Scientist: The target is a clan AA aspartic protease from the TACK group: MGVRVRIRVVLKNGKSLGTVALVNTGFEAPVAQLLLPVKAAEQLGLWPNLPDEAVVEIYDTAGGPTRVYKIPSGAGVSILTEEGESRRVLSDIVISHIEVEALISDKLAEELVLTIEKPGEGLWRFRGEEKERRSEKPEYWM

The starting nanobody, numbered sequentially along its chain, is: QVQLVESGGGLVQPGRSLRLSCAASGYIVELRTMAWYRQAPGKQRELVASISGTWPDEYADSVKGRFTISRDNGKNTVYLQMNSLKPEDTAVYYCNVLDSNYWGQGTQVTVSS

Computed backbone of the complex, before any changes:
Amino acid sequence: MGVRVRIRVVLKNGKSLGTVALVNTGFEAPVAQLLLPVKAAEQLGLWPNLPDEAVVEIYDTAGGPTRVYKIPSGAGVSILTEEGESRRVLSDIVISHIEVEALISDKLAEELVLTIEKPGEGLWRFRGEEKERRSEKPEYWM
Amino acid sequence: QVQLVESGGGLVQPGRSLRLSCAASGYIVELRTMAWYRQAPGKQRELVASISGTWPDEYADSVKGRFTISRDNGKNTVYLQMNSLKPEDTAVYYCNVLDSNYWGQGTQVTVSS
Repeated sequence: MGVRVRIRVVLKNGKSLGTVALVNTGFEAPVAQLLLPVKAAEQLGLWPNLPDEAVVEIYDTAGGPTRVYKIPSGAGVSILTEEGESRRVLSDIVISHIEVEALISDKLAEELVLTIEKPGEGLWRFRGEEKERRSEKPEYWM
Repeated sequence: QVQLVESGGGLVQPGRSLRLSCAASGYIVELRTMAWYRQAPGKQRELVASISGTWPDEYADSVKGRFTISRDNGKNTVYLQMNSLKPEDTAVYYCNVLDSNYWGQGTQVTVSS
């Protein structure tokens, strides 16, 4: 359950990717972070050849601790809507072997100015705007 | 209904300055990637500058150091300060949300003796 939005991920070198991401309540990274499945990172050229600034971190998951690969300030993330591109948020990129969809951290959602109105109905909006928007269908990277 | 109104164009001599304004209604410019485009006669519309959240402002190489994009969130308005204008800057200038297909009439800038 959750709200999914269509995002654009833009690297500093100009490569970009569009995908659907889950706004994951409880993804409590201290900064704006986008978690990408390995397959999505491959399309951006971030895997298996990681940038030099990438670091290994241990994240706690339901299956126990797991290694992830974090690229600090790795990309700009914005929401794609029918009216065009939202504000673009500079975000850390986290590459995960175990996730199959992109995940938006709580801090990234705050900086994208997302408000979840009715999570059970998949309704969200930009804070301060009246238009309600529906969750996208999931996109899996397998 | 979304509306973007460009203003501030005119006829100026080379080396002078103009400030273009883009007033928006129907959405909040702070929540968008906002951009200025221009289209000279016989040419394709080109991106001139963009301003977006925590991402760095971006400029076309031809205007770097001369043009500055900015916004006033309280007025829901985006600006383009154009200094050291050249005849090559002559074009209709458009404001828009990046990747939007909706276009206003724009504002004409003519740089000529």

All structures and mutation effects here are computed predictions, not measurements.

What does p.Ile28Tyr/p.Asp99Glu do to the binder?

Colleague: The modelled interface is essentially unchanged. In CDR1, Tyr28 keeps isoleucine's contacts with target Glu129 but no longer rests on Gly128. In CDR3, Glu99 behaves like aspartate, forming a salt bridge with target Arg8 while lying near the like-charged Glu85. The starting design remains the parent.

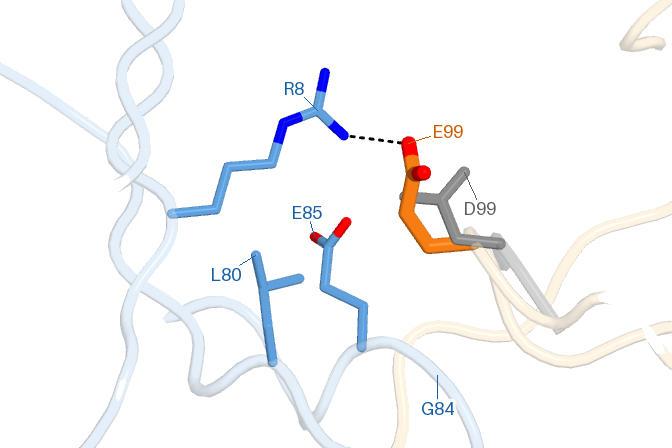
Binder p.Asp99Glu, with the old side chain gray, the new one orange, and target Arg8, Leu80, Gly84 and Glu85 blue. Dashes in these pictures mark polar contacts in a single prediction; the text follows the consensus of the predictions, so the two can differ.

Scientist: What about reversing that charge with p.Asp99Arg?

Colleague: Again the modelled interface holds level, so the parent stays. Arg99 forms a salt bridge with target Glu85 but now faces Arg8 with a like charge. One attraction and one repulsion seem to trade places.

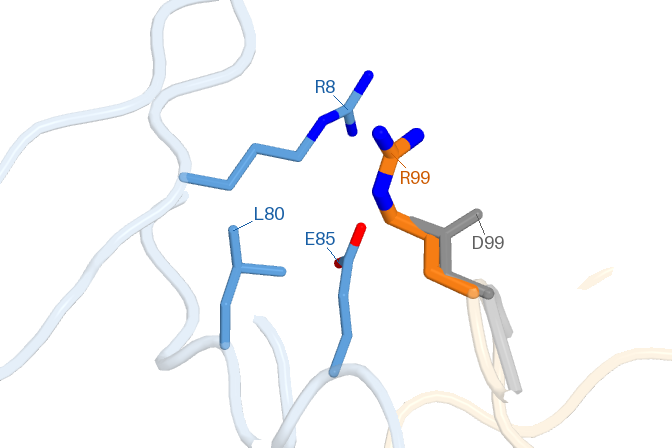
Binder p.Asp99Arg beside target Arg8, Leu80 and Glu85.

Scientist: And p.Ser52Lys, in CDR2?

Colleague: The modelled interface deteriorates. Ser52 lies against target Arg88 and hydrogen-bonds to its backbone. Lysine loses that bond and brings a positive charge beside the arginine, which probably outweighs a new backbone bond from binder Gly53. Serine stays.

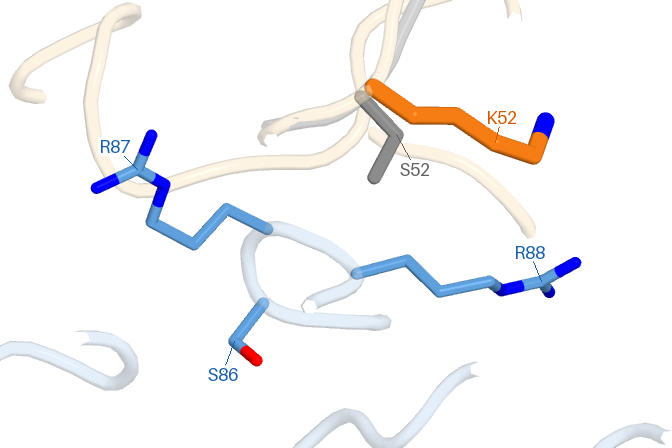
Binder p.Ser52Lys beside target Ser86, Arg87 and Arg88.

Scientist: How does p.Thr33Lys fare in CDR1?

Colleague: The modelled interface deteriorates sharply, and the candidate is dropped. Thr33 pairs its backbone with target Glu85 and Ser86 and also hydrogen-bonds through its side chain to the Ser86 backbone. The lysine candidate cannot be placed reliably, so a poor fit for its long, positive side chain is only an inference.

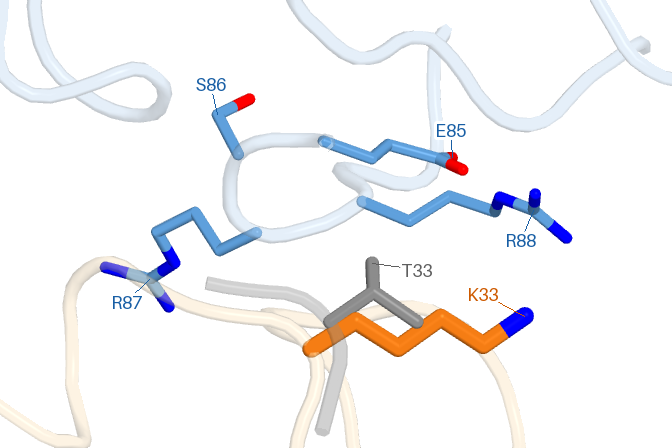
Binder p.Thr33Lys with target Glu85, Ser86, Arg87 and Arg88.

Scientist: What happens with p.Arg32Trp/p.Asp99Asn?

Colleague: The modelled interface improves, and this candidate becomes the parent. Arg32 touches target Phe126 and forms a salt bridge with Glu129, but sits near the positive Arg133. Trp32 keeps Phe126, hydrogen-bonds to Glu129 and spreads over target Thr81 and Glu83 through Ser86. Asn99 gives up the salt bridge to target Arg8 and hydrogen-bonds to Glu85, while binder Tyr27 gains a bond to the target's Glu83 backbone. Broader packing and less repulsion may both help, but neither mutation can take the credit alone.

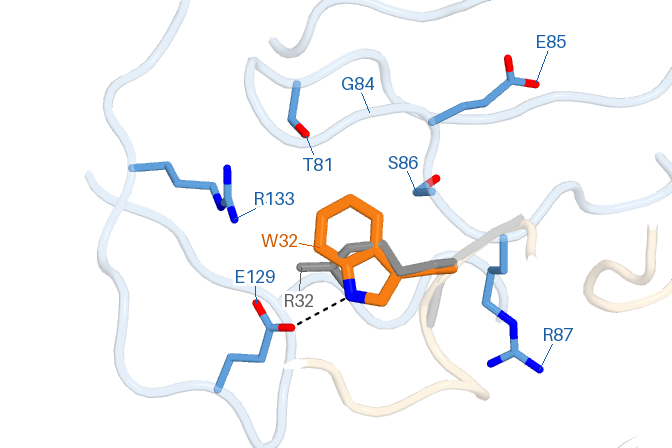
Binder p.Arg32Trp among target Thr81, Gly84, Glu85, Ser86, Glu129 and Arg133.

Scientist: On that parent, what does p.Thr33Glu do?

Colleague: It leaves the modelled interface about the same, and threonine is retained. Glu33 keeps the backbone pairing with target Glu85, though near its negative charge, and loses the bonds to Ser86. A new salt bridge with target Arg88 may compensate, something lysine could not offer.

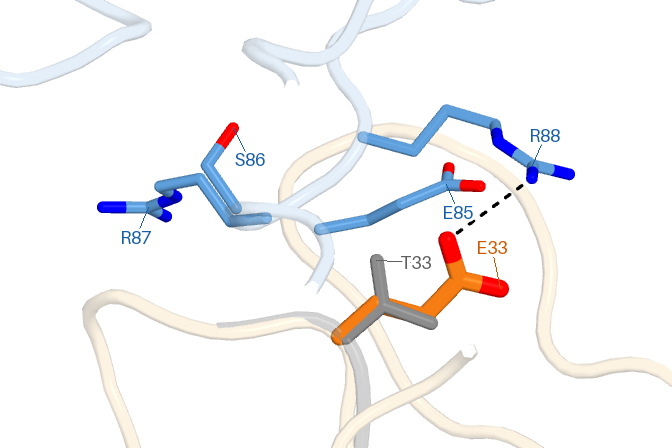
Binder p.Thr33Glu with target Glu85, Ser86, Arg87 and Arg88.

Scientist: And p.Leu31Met, also in CDR1?

Colleague: There is no real change in the modelled interface, so the parent stands. Both residues pair with the backbone of target Arg87 and touch Val113. Methionine exchanges contact with target Glu129 for Phe126 and Arg127, apparently an even trade.

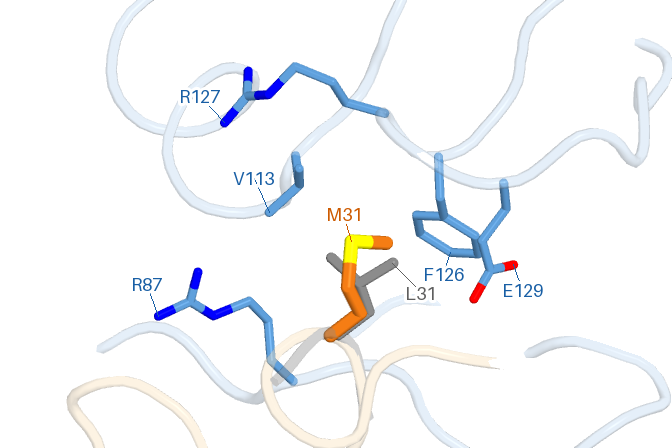
Binder p.Leu31Met among target Arg87, Val113, Phe126, Arg127 and Glu129.

Scientist: What comes of p.Thr54Tyr in CDR2?

Colleague: The modelled interface deteriorates, so threonine stays. Thr54 hydrogen-bonds to the backbones of target Arg88 and Leu90. Tyrosine reaches target Arg87 and Val89 and pairs with the Leu90 backbone, but loses the Arg88 bond. Binder Trp55 also loses target Lys12, and binder Tyr27 its bond to Glu83. The larger ring may disturb how the loops sit.

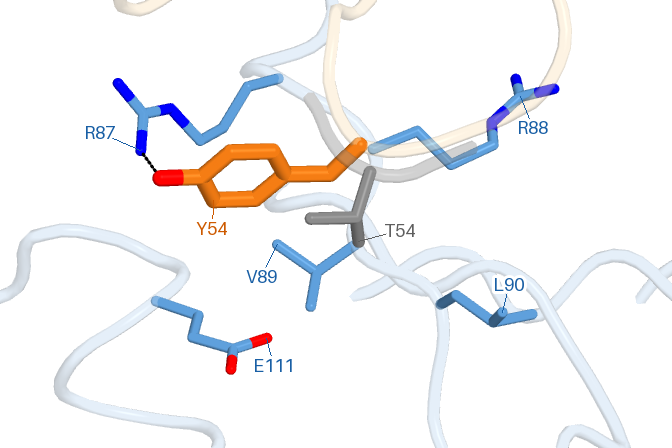
Binder p.Thr54Tyr near target Arg87, Arg88, Val89, Leu90 and Glu111.

Scientist: How about p.Thr33Lys/p.Trp55Gln?

Colleague: The modelled interface deteriorates severely, with no dependable placement, and neither mutation is kept. In the parent's CDR2, Trp55 lies against target Lys12, Ala75, Gly76, Arg88 and Leu90. Losing that ring could be costly, but Lys33 already causes a large decline alone, so the effect of Gln55 is unknown.

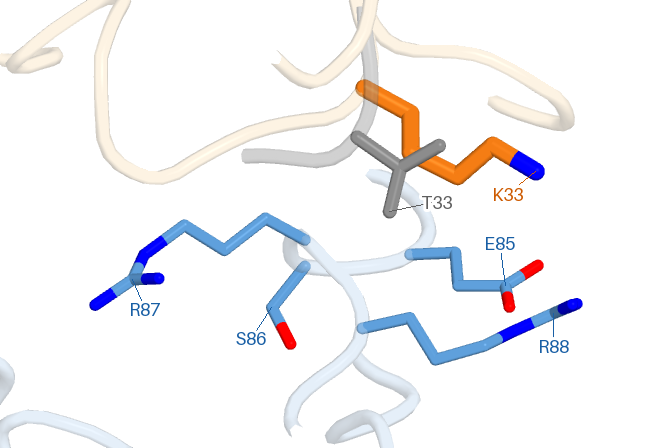
Binder p.Thr33Lys near target Glu85, Ser86, Arg87 and Arg88.

Scientist: What does p.Ile28Phe give?

Colleague: A comparable modelled interface, and the same parent. Ile28 rests on target Gly128, whereas phenylalanine only grazes Gly128 and Glu129. Binder Tyr27 loses its bond to the target's Glu83 backbone, suggesting that neither contact matters much.

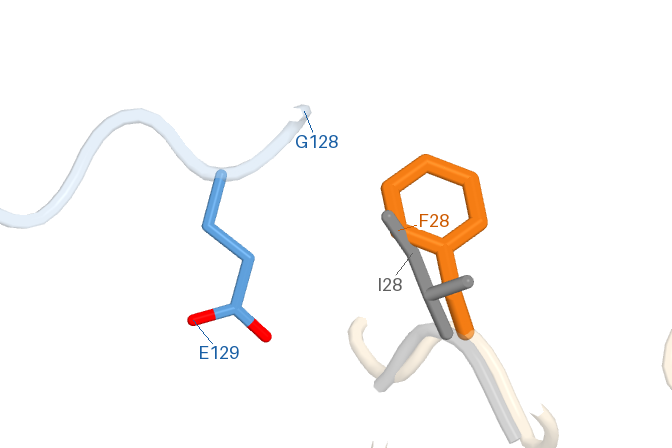
Binder p.Ile28Phe beside target Gly128 and Glu129.

Scientist: And the pair p.Tyr27Ile/p.Ile28Phe?

Colleague: Here the modelled interface deteriorates, and the pair is discarded. Ile27 makes no lasting target contact, and Phe28 only brushes target Gly128. Binder Trp32 loses target Thr81 and its bond to Glu129, while binder Val97 loses target Gly84. Since Phe28 alone is neutral, replacing Tyr27 is the likely cause, perhaps because its ring helps position the loop.

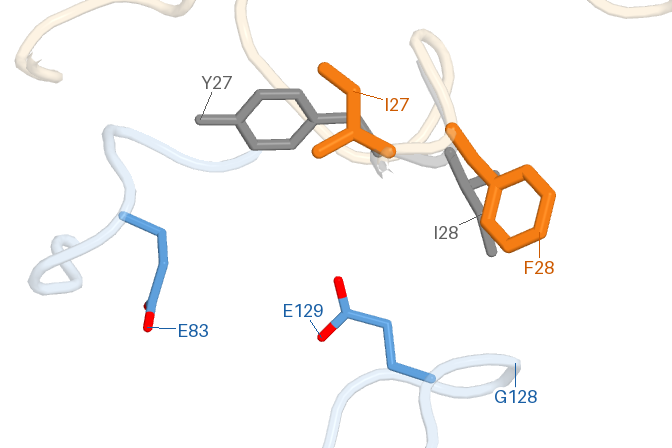
Binder p.Tyr27Ile/p.Ile28Phe with target Glu83, Gly128 and Glu129.

Scientist: What follows from p.Trp32Asp/p.Ser52Thr?

Colleague: A large deterioration of the modelled interface, so the parent is kept. The candidate has no trustworthy placement from which to read contacts. Aspartate removes the broad ring and would put a negative charge near target Glu83, Glu85 and Glu129. That is a plausible cause, but the extra methyl of Thr52 could contribute.

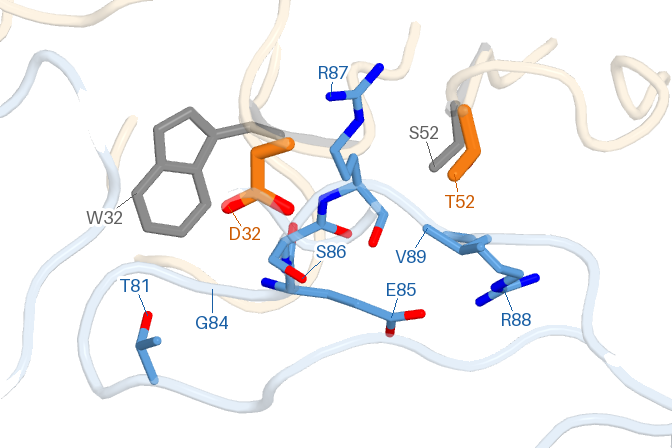
Binder p.Trp32Asp/p.Ser52Thr laid onto the parent's pose, with target Thr81 and Gly84 through Val89.

Scientist: And p.Trp32Glu/p.Val97Tyr?

Colleague: The modelled interface again deteriorates greatly, leaving the binder's position uncertain and the parent in place. An acid at binder position 32 may meet the same repulsion. However, Val97 in CDR3 sits against target Gly84, where tyrosine might not fit, and the two effects cannot be separated.

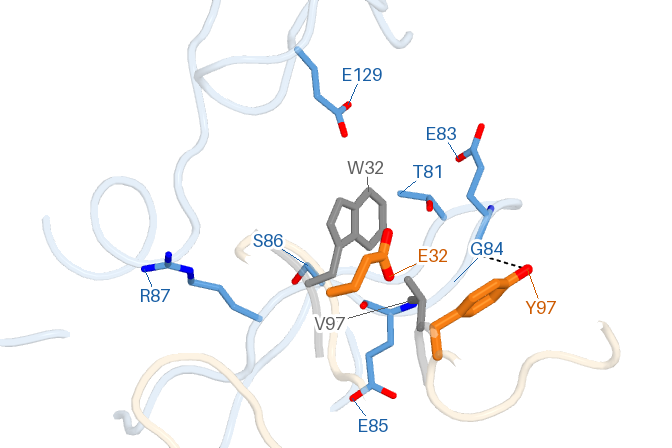
Binder p.Trp32Glu/p.Val97Tyr with target Thr81, Glu83 through Arg87, and Glu129.

Scientist: How does p.Glu30Tyr/p.Trp32Leu compare with the parent?

Colleague: Its modelled interface deteriorates, and it is set aside. Tyr30 keeps glutamate's backbone bond to target Arg87 and adds packing and another hydrogen bond there. Leu32, though, only skims target Glu83 and Glu85 through Arg87. Binder Tyr27 rearranges against target Glu83 and Glu129, and binder Val97 loses Gly84. Leucine may be too small to replace tryptophan, although neither mutation is isolated.

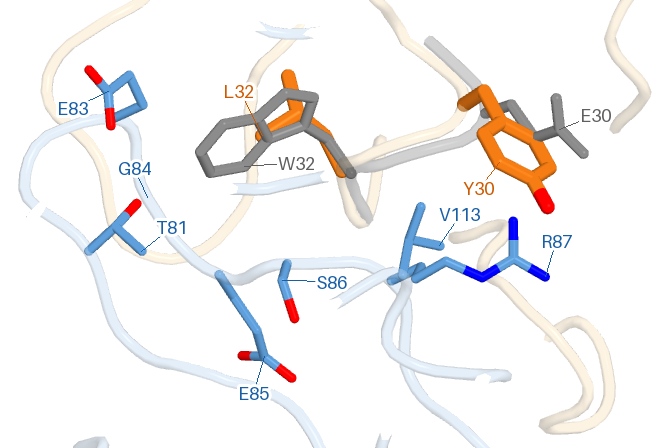
Binder p.Glu30Tyr/p.Trp32Leu with target Thr81, Glu83 through Arg87, and Val113.

Scientist: What about p.Gly53Ala in CDR2?

Colleague: The modelled interface improves, making this the new parent. Glycine has only glancing contact with target Arg87 and Arg88, while alanine settles against Arg87. Its methyl probably fills a small gap, and may also make the loop less flexible.

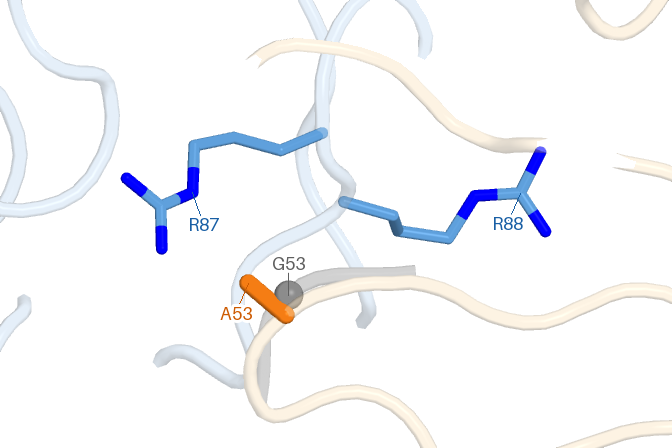
Binder p.Gly53Ala beside target Arg87 and Arg88.

Scientist: And p.Leu31Ile?

Colleague: With this mutation the modelled interface improves, and it is carried forward. Ile31 retains leucine's backbone pairing with target Arg87 and its contacts with Val113 and Glu129, and adds Phe126. Methionine also reaches target Phe126 but gives up Glu129, so branching close to the backbone may suit this surface better.

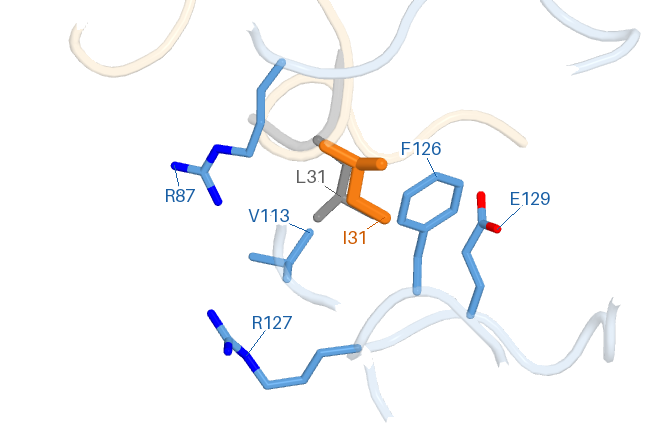
Binder p.Leu31Ile among target Arg87, Val113, Phe126, Arg127 and Glu129.

Scientist: What does p.Ile31Asp do at the same position?

Colleague: The modelled interface deteriorates, so isoleucine stays. Asp31 forms salt bridges with target Arg87 and Arg127, and binder Glu30 gains one with Arg87. Yet Asp31 loses target Phe126 and Glu129, binder Trp32 loses Gly84, and binder Ala53 and Thr54 lose their backbone bonds to Arg88. The added charge pairs apparently cannot repay the lost packing and backbone pairing.

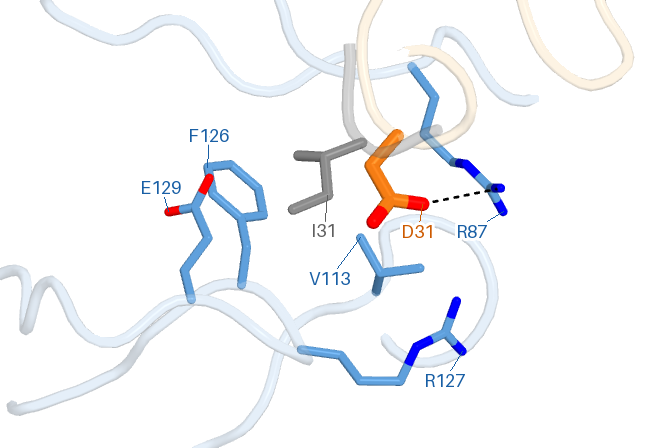
Binder p.Ile31Asp among target Arg87, Val113, Phe126, Arg127 and Glu129.

Scientist: How does p.Leu98Pro fare in CDR3?

Colleague: The modelled interface stays much the same, and leucine is kept. Proline preserves the backbone bond to target Glu85 but loses leucine's packing there, which suggests that this side-chain contact contributes little.

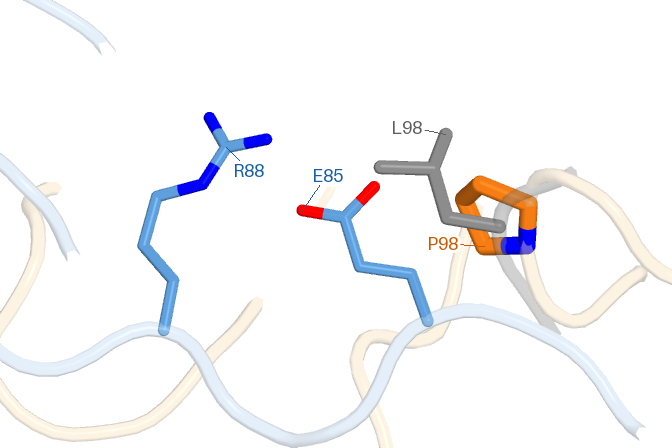
Binder p.Leu98Pro beside target Glu85 and Arg88.

Scientist: Which design is best overall?

Colleague: The one carrying p.Leu31Ile/p.Arg32Trp/p.Gly53Ala/p.Asp99Asn. Its modelled interface improves greatly on the start and is predicted with confidence. Its sequence is: QVQLVESGGGLVQPGRSLRLSCAASGYIVEIWTMAWYRQAPGKQRELVASISATWPDEYADSVKGRFTISRDNGKNTVYLQMNSLKPEDTAVYYCNVLNSNYWGQGTQVTVSS

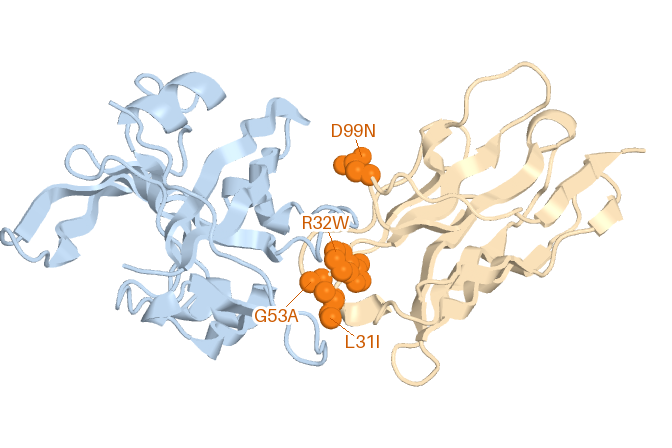
The whole final complex, with the target pale blue, the binder pale orange and the side chains that differ from the start as orange spheres.

Scientist: So what does this target want from a binder?

Colleague: The predictions favor backbone pairing along target Glu85 through Arg88, supplied by binder positions 31, 33, 53 to 55 and 98, with well-fitted side chains around it. In CDR1, they favor a branched hydrophobic Ile31 against target Val113 and Phe126, probably a broad aromatic at 32, and Tyr27 nearby. Position 33 accepts threonine or glutamate.

In CDR2, they favor small residues: Ser52 and Thr54 bond to the target backbone, and Ala53 touches target Arg87. Binder Trp55 covers a wide patch, though its contribution is never isolated. Binder positions 28, 98 and 99 tolerate the alternatives tried, and a neutral Asn99 avoids repulsion from either target Arg8 or Glu85.

The predictions argue against lysine at binder positions 33 or 52, tyrosine at 54, aspartate at 31 and, from paired mutations only, isoleucine at 27 or acidic or smaller residues at 32. Although this target surface is rich in charges, they favor close packing and intact backbone bonds over extra salt bridges.